# A helical minibinder against a bacterial DUF1499 protein

The starting design is a 65-residue minibinder whose two helices lie against a bacterial DUF1499 domain-containing protein. Every structure and outcome here is a computed prediction, untested by experiment.

Target sequence: MRRTFTLILLLSFCWLTSISPAQASLFSFSGSRPTNLGLHNDRLTECPSTPNCVNSFSSDSTHAIAPLKSSNIEKAFADLKQVIESQPRTKIIESTENYLYAEFTSKLMGFVDDVEFYLDKTSKAIQVRSASRLGESDLGVNRQRIESIRTQLSENVT

Starting design: KKYTEEDYTDILRLINFGLEEMIKADKLIIKIFRKKGYSEEEINKILEINHYQFFILLLLILKNQ

The two are predicted to dock like this:
């Protein structure tokens, strides 16, 4: 009984060890910042097999999402930074003339999604990747975020 | 306390994450205890206790958010 109970508590704590110490969140599921993000040969990193990722370079229906397009893509990329900074619980990690990486943290549980934007002058579009660190299902949050940003940018064009 | 649609989505993400992790833990428990010669009845009892503890931990996380 006591030995079996101790083993069960240890196995339950294995579940909890997937949770890294939260930053300012009360109790959070932030995970660890990926080390494989960024631009590689003018592309964003491929999505993993899990459905909690959207990528404008992907062609499959699970991960594919349209890039952000504008009649003035350079202005749209400049406006994008302000749109991202206006979002609650966002943190810019990297910002250059053609690349923007931000963390989005959920309000209650502190799930972190990693969001990248690449100003692709060849295609005259902003390529996007939005992916969750933990779990498999994001309930469409990453796609919904990109579509919300698309809408906010289109309101600024006219 | 009044929850927004975003808050309910976040709670559901936690529930899904917990279930996904519980499935992984179940597979590991089964593998280890079968190798040690435990019966299927003993293994099922261990799984039931672990599921109950996961459920309690989930409720505590939600309460203390």
């Amino acid at each position: 009984m006591r030995r079996t109970f101790t083993l069960i508590l240890l196995l339950s704590f294995c579940w909890l060890t997937s949770i890294s110490p939260a930053q300012a969140s009360l109790f959070s599921f932030s995970g660890s910042r990926p080390t494989n993000l960024g631009l590689h040969n003018d592309r964003l990193t491929e999505c993993p097999s899990t459905p909690n990722c959207v990528n404008s370079f992907s062609s499959d229906s699970t991960h594919a999402i349209a890039p952000l397009k504008s009649s003035n893509i350079e202005k749209a990329f400049a406006d994008l930074k302000q749109v991202i900074e206006s979002q609650p619980r966002t943190k810019i990690i990297e910002s250059t003339e053609n690349y923007l990486y931000a963390e989005f943290t959920s309000k209650l549980m502190g799930f972190v999604d990693d969001v990248e934007f690449y100003l692709d002058k060849t295609s005259k579009a902003i390529q996007v990747r939005s992916a969750s660190r933990l779990g498999e299902s994001d309930l469409g949050v990453n796609r919904q975020r990109i579509e919300s940003i698309r809408t906010q940018l289109s309101e600024n064009v006219t | 306390k009044k929850y927004t649609e975003e808050d309910y989505t976040d709670i559901l993400r936690l529930i899904n994450f917990g279930l996904e992790e519980m499935i992984k833990a179940d597979k590991l428990i089964i593998k280890i205890f079968r190798k040690k010669g435990y019966s299927e009845e003993e293994i099922n009892k261990i799984l039931e206790i672990n599921h109950y503890q996961f459920f309690i931990l989930l409720l505590l996380i939600l309460k203390n958010q």

The binder's first helix runs across the target's Leu108, Met109 and Phe111 and the loop from Leu134 to Leu139. Its second helix meets the target's Ser12, Trp15, Phe27 and Phe29. Each mutant is built on and compared with the template, the best binder so far. All mutations are in the binder.

## The middle of the first helix

The first mutant changes lysine 1 to histidine and arginine 13 to proline. Lys1 has no lasting contact, while Arg13 lies against the target's Phe111 and Leu139, salt-bridges its Asp113 and hydrogen-bonds its Ser132. The mutant is far inferior by the score and has no reliable placement. Proline cannot make arginine's polar bonds and probably distorts the helix too.

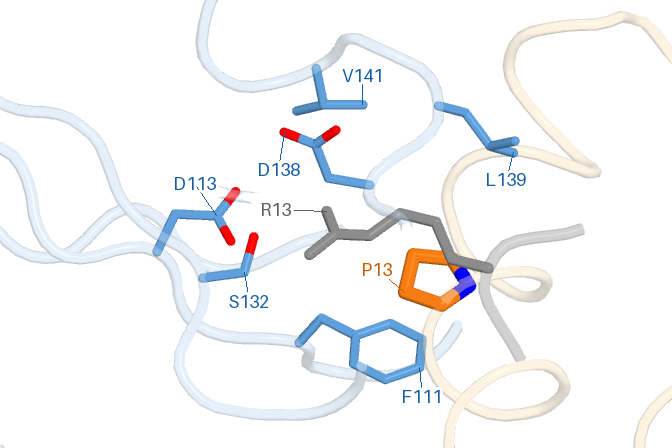
Arginine 13 (gray) to proline (orange), overlaid on the template's pose, with target residues including Phe111, Asp113 and Ser132 in blue. Only one of the repeated predictions is pictured each time, with dashes for its possible hydrogen bonds; the text counts only contacts that most of the models share.

Next come phenylalanine 17 to alanine and asparagine 64 to aspartate. Phe17 sits among the target's Phe29, Phe111, Leu134 and Gly135; Asn64 grazes target Leu26. By the score, this pair is inferior. The binder shifts, Ala17 only brushes target Gly135, and Asp64 has no stable partner. Removing the ring likely leaves a hydrophobic gap.

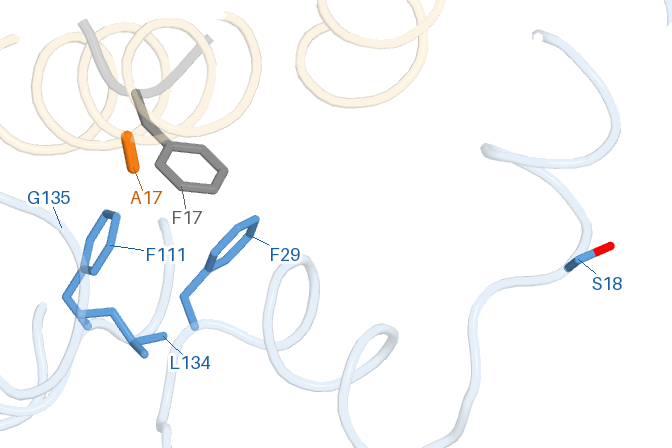
Phenylalanine 17 to alanine, with target Phe29, Phe111, Leu134 and Gly135.

Aspartate 7 to leucine, at a position touching target Leu108, accompanies phenylalanine 17 to glutamine in the same hydrophobic cluster. The result is far inferior, and no dependable pose emerges. A polar amide is plausibly a poor substitute between aromatic rings, though Leu7 may contribute.

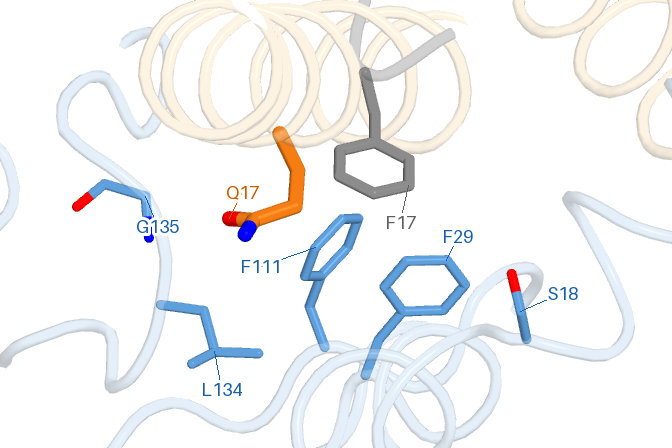
Phenylalanine 17 to glutamine, with target Ser18, Phe29, Phe111 and Leu134.

## Around the target's aromatic residues

In the second helix, asparagine 50 to phenylalanine replaces a hydrogen-bond partner of target Ser12, and phenylalanine 54 to arginine replaces a ring against target Trp15. This mutant scores as inferior. Neither new side chain holds a contact, and the binder moves, taking its Ile61 off target Phe27 and Phe29. The two original contacts may help position this helix.

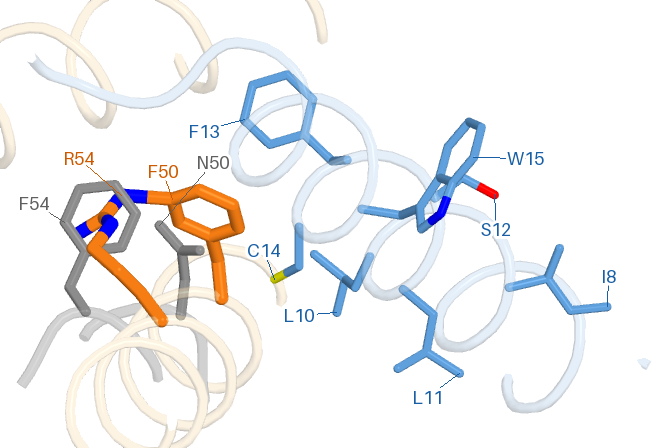
Asparagine 50 to phenylalanine and phenylalanine 54 to arginine, near target Ser12 and Trp15.

Glutamate 6 to tryptophan is paired with phenylalanine 17 to methionine. Glu6 salt-bridges target Arg89, and Phe17 rests on target Phe29 and Phe111. The combination proves far inferior, with its placement uncertain. Flexible methionine may not fill the space as a flat ring does, but the lost charge could also matter.

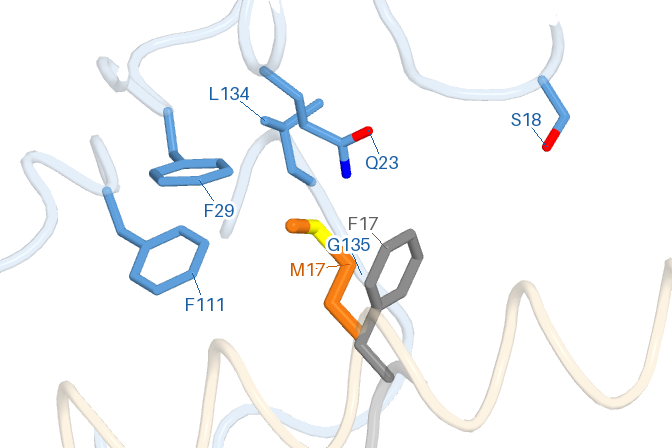
Phenylalanine 17 to methionine, with target Phe29, Phe111 and Leu134.

Another mutant carries glutamate 21 to histidine and glutamine 65 to phenylalanine, at positions touching target Trp15 and Leu108, respectively. The score is essentially unchanged. His21 stays on Trp15, and Phe65 covers target Leu108 and Met109. The binder's Ile11 and Phe17 gain packing while its Ile61 leaves target Phe27, so gains and losses may cancel.

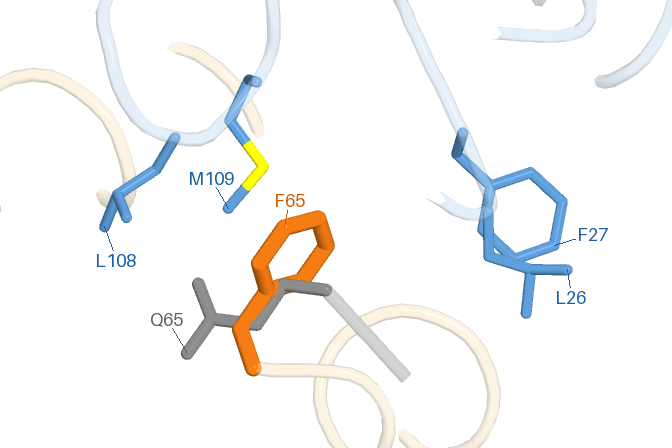
Glutamine 65 to phenylalanine, with target Phe27, Leu108 and Met109.

## Polar contacts and the end of the second helix

Aspartate 10 to arginine comes with leucine 57 to isoleucine. Asp10 hydrogen-bonds target Ser106 and the backbone of target Leu108 and Met109; Leu57 skims target Ser12, Trp15 and Leu16. This mutant is far inferior by the score. It finds no convincing pose, probably because a long, positive hydrogen-bond donor cannot replace a short acceptor facing backbone amides.

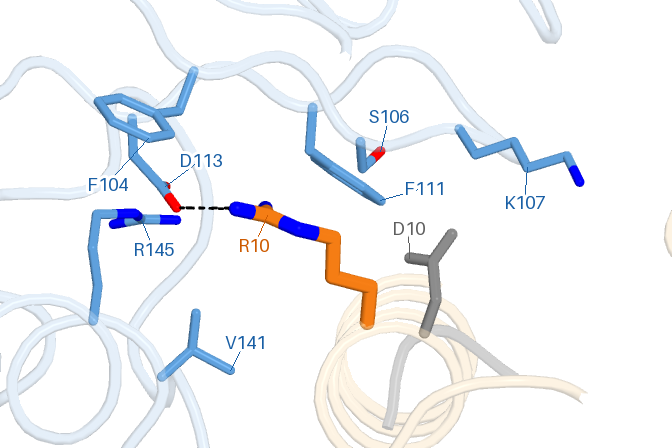
Aspartate 10 to arginine, with target Ser106, Lys107 and Phe111.

Leucine 59 to glutamine alters a residue with no regular contact, and asparagine 64 to lysine one that grazes target Leu26. The mutant scores about level with the template, which is kept. Gln59 remains free, Lys64 meets target Phe27, and binder Phe33 reaches target Leu7. These peripheral contacts seem to add little.

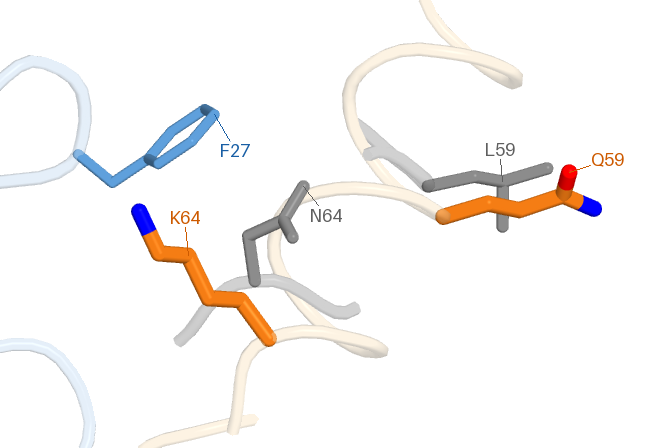
Asparagine 64 to lysine and leucine 59 to glutamine, with target Phe27.

A triple mutant combines arginine 13 to tryptophan, leucine 57 to phenylalanine and glutamine 65 to isoleucine. The old residues respectively pair with target Asp113, skim target Trp15 and touch target Leu108. It ranks far inferior and cannot be placed reliably. As with proline, losing Arg13's polar bonds is a likely cause.

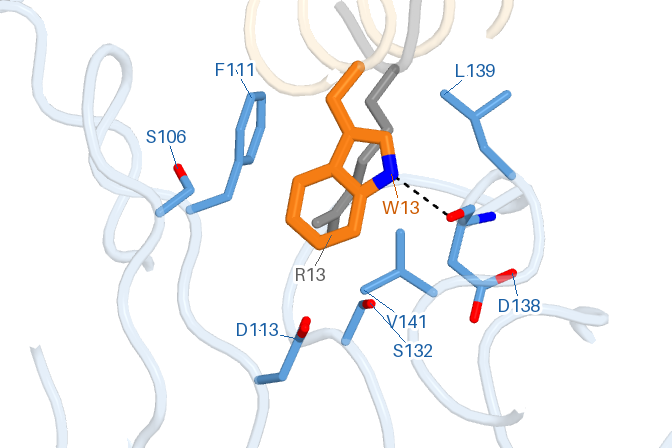
Arginine 13 to tryptophan, with target Phe111, Asp113, Ser132 and Leu139.

## Between the target's Met109 and its N-terminal helix

Leucine 14 to phenylalanine is tried with glutamine 53 to phenylalanine. Leu14 nestles against target Phe29, Met109 and Phe111, while Gln53 lightly meets target Leu9 and Ser12. The mutant is superior by the score and becomes the template. Phe14 keeps the same partners, and Phe53 just reaches target Ile8. A larger ring may fill the aromatic cluster better, although neither mutation is tested alone.

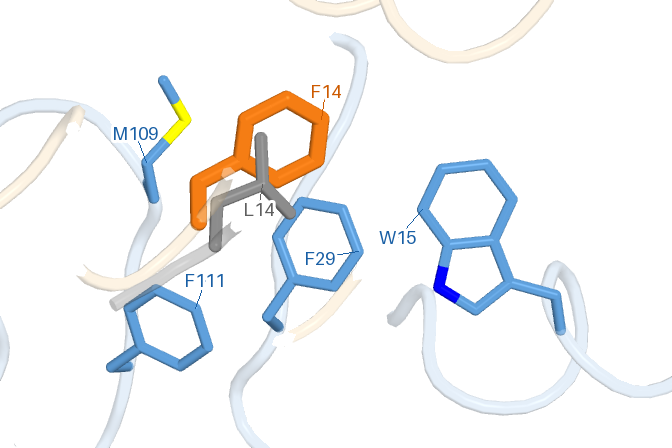
Leucine 14 to phenylalanine, with target Trp15, Phe29, Met109 and Phe111.

On this template come glutamate 6 to phenylalanine, isoleucine 11 to valine and phenylalanine 54 to isoleucine, at positions contacting target Arg89, Leu108 and Trp15, respectively. The score marks this mutant as inferior. Ile54 still meets Trp15, but Phe6 has no partner and Val11 makes only glancing contact. The binder's Tyr3 leaves Leu108, and its Asp7 loses the template's salt bridge to target Lys107, suggesting that the binder's N-terminal end loosens.

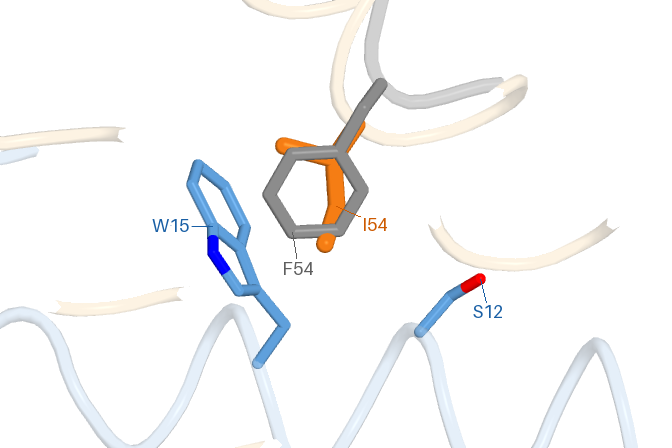
Phenylalanine 54 to isoleucine, with target Ser12 and Trp15.

Glutamate 21 to arginine and asparagine 64 to tryptophan follow. Glu21 touches target Trp15, and Asn64 now rests on target Leu26 and Phe27. The score hardly moves. Arg21 adds a hydrogen bond to Trp15's backbone, Trp64 lies on Phe27, and binder Ile61 gains target Leu16. Binder Phe54 leaves Trp15, perhaps offsetting those gains.

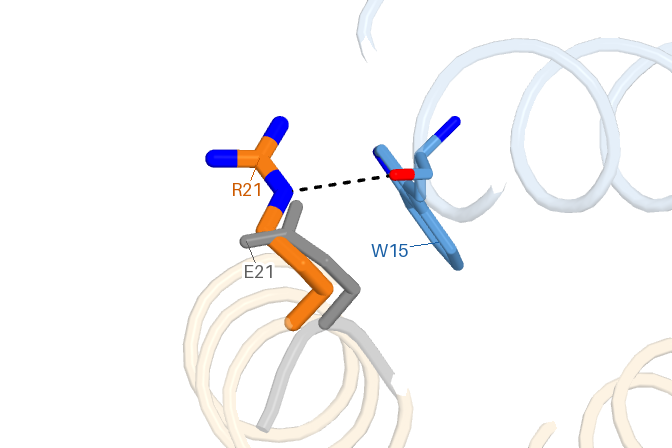
Glutamate 21 to arginine, beside target Trp15.

## The target's Lys107 to Met109 loop

Here the mutations are aspartate 7 to isoleucine, aspartate 10 to tryptophan and glutamine 65 to methionine. Asp7 pairs with target Lys107, Asp10 bonds to target Ser106 and the loop's backbone, and Gln65 contacts target Met109 and the backbone of target Phe27. The outcome is far inferior, with no trustworthy pose. Bulky tryptophan probably cannot reproduce Asp10's bonds, and Ile7 cannot form a salt bridge.

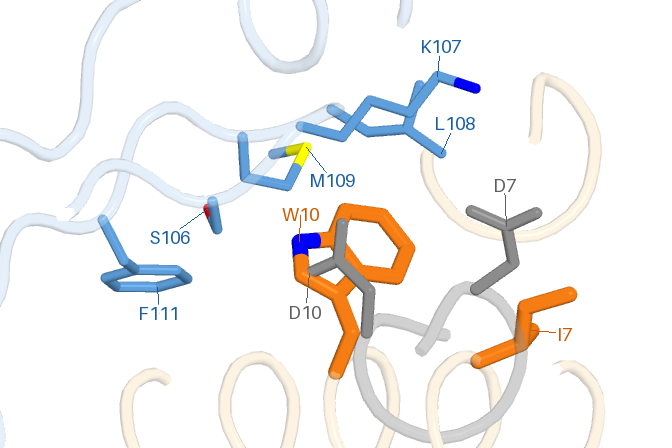
Aspartate 10 to tryptophan and aspartate 7 to isoleucine, with target Ser106 through Met109.

Aspartate 10 to serine changes the same loop-binding residue, alongside isoleucine 46 to tyrosine at a position against target Thr4 and Ile8. By the score, the mutant is far inferior. Ser10 retains bonds to target Ser106 and Met109 but loses those to the backbone of Lys107 and Leu108; Tyr46 only brushes target Leu9. A hydroxyl seems unable to replace the carboxylate, though lost packing at position 46 may share the blame.

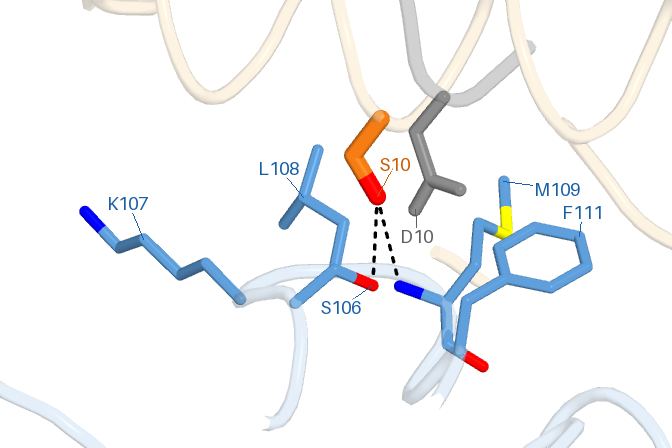
Aspartate 10 to serine, with target Ser106, Lys107, Leu108 and Met109.

Next are aspartate 7 to glutamate and isoleucine 49 to leucine. Asp7 contacts target Lys107 and Leu108, and Ile49 touches target Ile8. Mutant and template are comparable, so the template stays. Glu7 preserves both the salt bridge and the packing, while Leu49 moves to target Phe5. Keeping each side chain's character probably explains the tolerance.

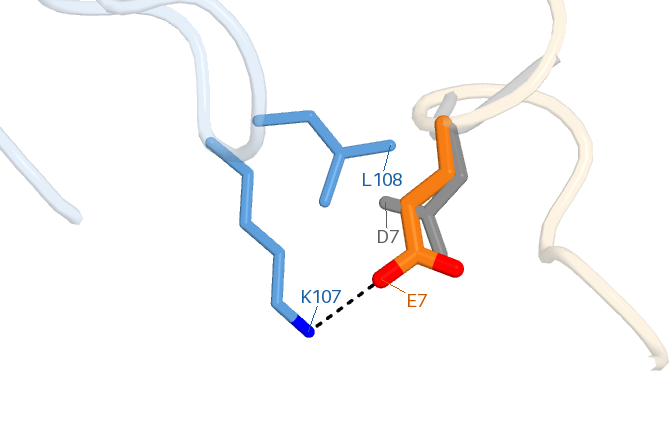
Aspartate 7 to glutamate, with target Lys107 and Leu108.

Threonine 9 to isoleucine joins glutamate 21 to glutamine and glutamine 65 to valine. Thr9 grazes target Leu139 and Val141, Glu21 lies on target Trp15, and Gln65 spans target Phe27 and Met109. This mutant scores as superior, and all three mutations carry forward. Ile9 settles against Leu139, Gln21 keeps Trp15, and Val65 covers target Leu108 and Met109; binder Glu20 also gains packing against target Gly135. Added hydrophobic contact may help, but the contributions cannot be separated.

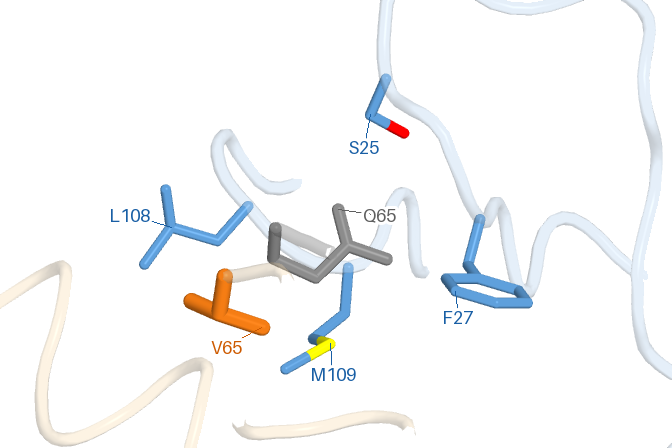
Glutamine 65 to valine, with target Phe27, Leu108 and Met109.

## The target's Glu136 loop and Trp15

The following mutant has glutamate 20 to aspartate, phenylalanine 54 to arginine and isoleucine 61 to valine. Glu20 hydrogen-bonds the backbone of target Glu136 and Ser137, Phe54 touches target Trp15, and Ile61 touches target Phe27. It is inferior by the score. The binder shifts and sheds packing elsewhere; Val61 keeps Phe27, but Arg54 again finds no partner. Asp20, perhaps too short, loses the backbone bonds while remaining near Glu136's like charge.

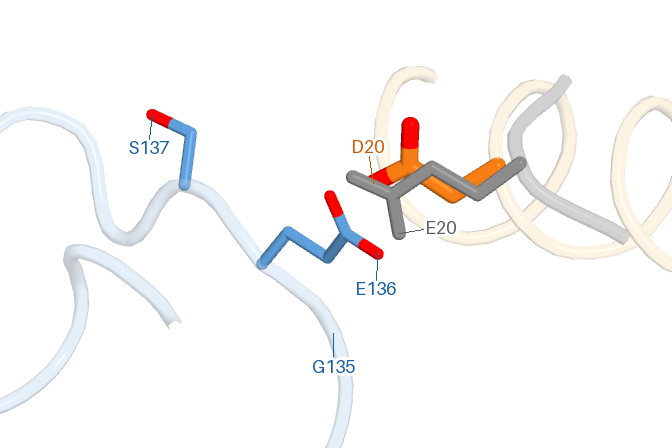
Glutamate 20 to aspartate, with target Gly135, Glu136 and Ser137.

Phenylalanine 54 to histidine and leucine 58 to methionine both alter residues resting on target Trp15. The pair is superior and gives a new template. Both new side chains keep that packing, and His54 adds a hydrogen bond to Trp15. Binder Phe53 gains target Phe5, while binder Arg13 leaves target Asp138. A ring that also hydrogen-bonds may suit this site, though Met58 could contribute as well.

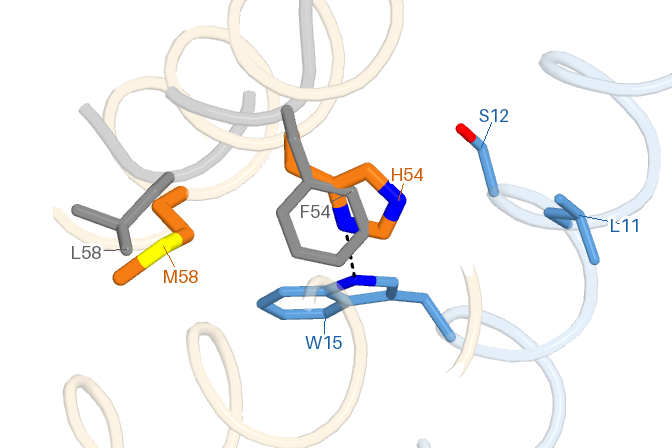
Phenylalanine 54 to histidine and leucine 58 to methionine, with target Leu11, Ser12 and Trp15.

Isoleucine 32 to phenylalanine is combined with leucine 57 to phenylalanine and asparagine 64 to glutamine. Ile32 skims target Leu7, Leu57 lies on target Trp15, and Asn64 on target Leu26. The score stays much the same, and the template is retained. Phe57 spreads over target Phe13, Trp15 and Leu16, Gln64 adds target Phe27, and Phe32 is unengaged. The binder's Ile29, Phe33 and Ile49 lose packing, possibly cancelling the gains.

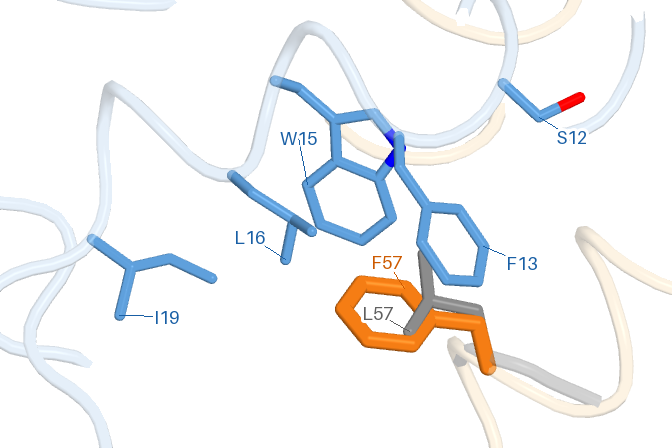
Leucine 57 to phenylalanine, with target Phe13, Trp15 and Leu16.

## The whole interface

The best design carries Ile9, Phe14, Gln21, Phe53, His54, Met58 and Val65. It is far superior to the start by the score, and its interface is predicted with confidence.

Final design: KKYTEEDYIDILRFINFGLEQMIKADKLIIKIFRKKGYSEEEINKILEINHYFHFILMLLILKNV

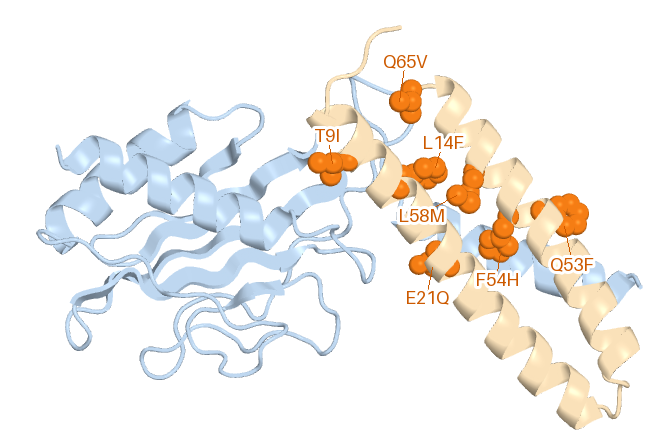
The final complex, with the target pale blue, the binder pale orange and side chains that differ from the start as orange spheres.

The predictions favor a first helix with precisely placed polar groups: Asp10 for the target's Ser106 and adjoining backbone, Arg13 for its Asp113 and Ser132, and probably Glu20 for the backbone of its Glu136 and Ser137. Acidic side chains at binder positions 6 and 7 complement target Arg89 and Lys107, and either acid serves at position 7.

They also favor phenylalanines at binder positions 14 and 17 against target Phe29 and Phe111, His54 with Met58 around target Trp15, and hydrophobic cover for target Leu108 from Ile11 and Val65. Binder positions 21 and 64 accept varied side chains.

Although every mutation is tried in combination, the predictions argue against replacing the binder's Asp10, Arg13 or Phe17, putting arginine at position 54, or trading the acids at positions 6 and 7 for hydrophobic groups. The favored designs preserve those polar bonds and refine the packing around them.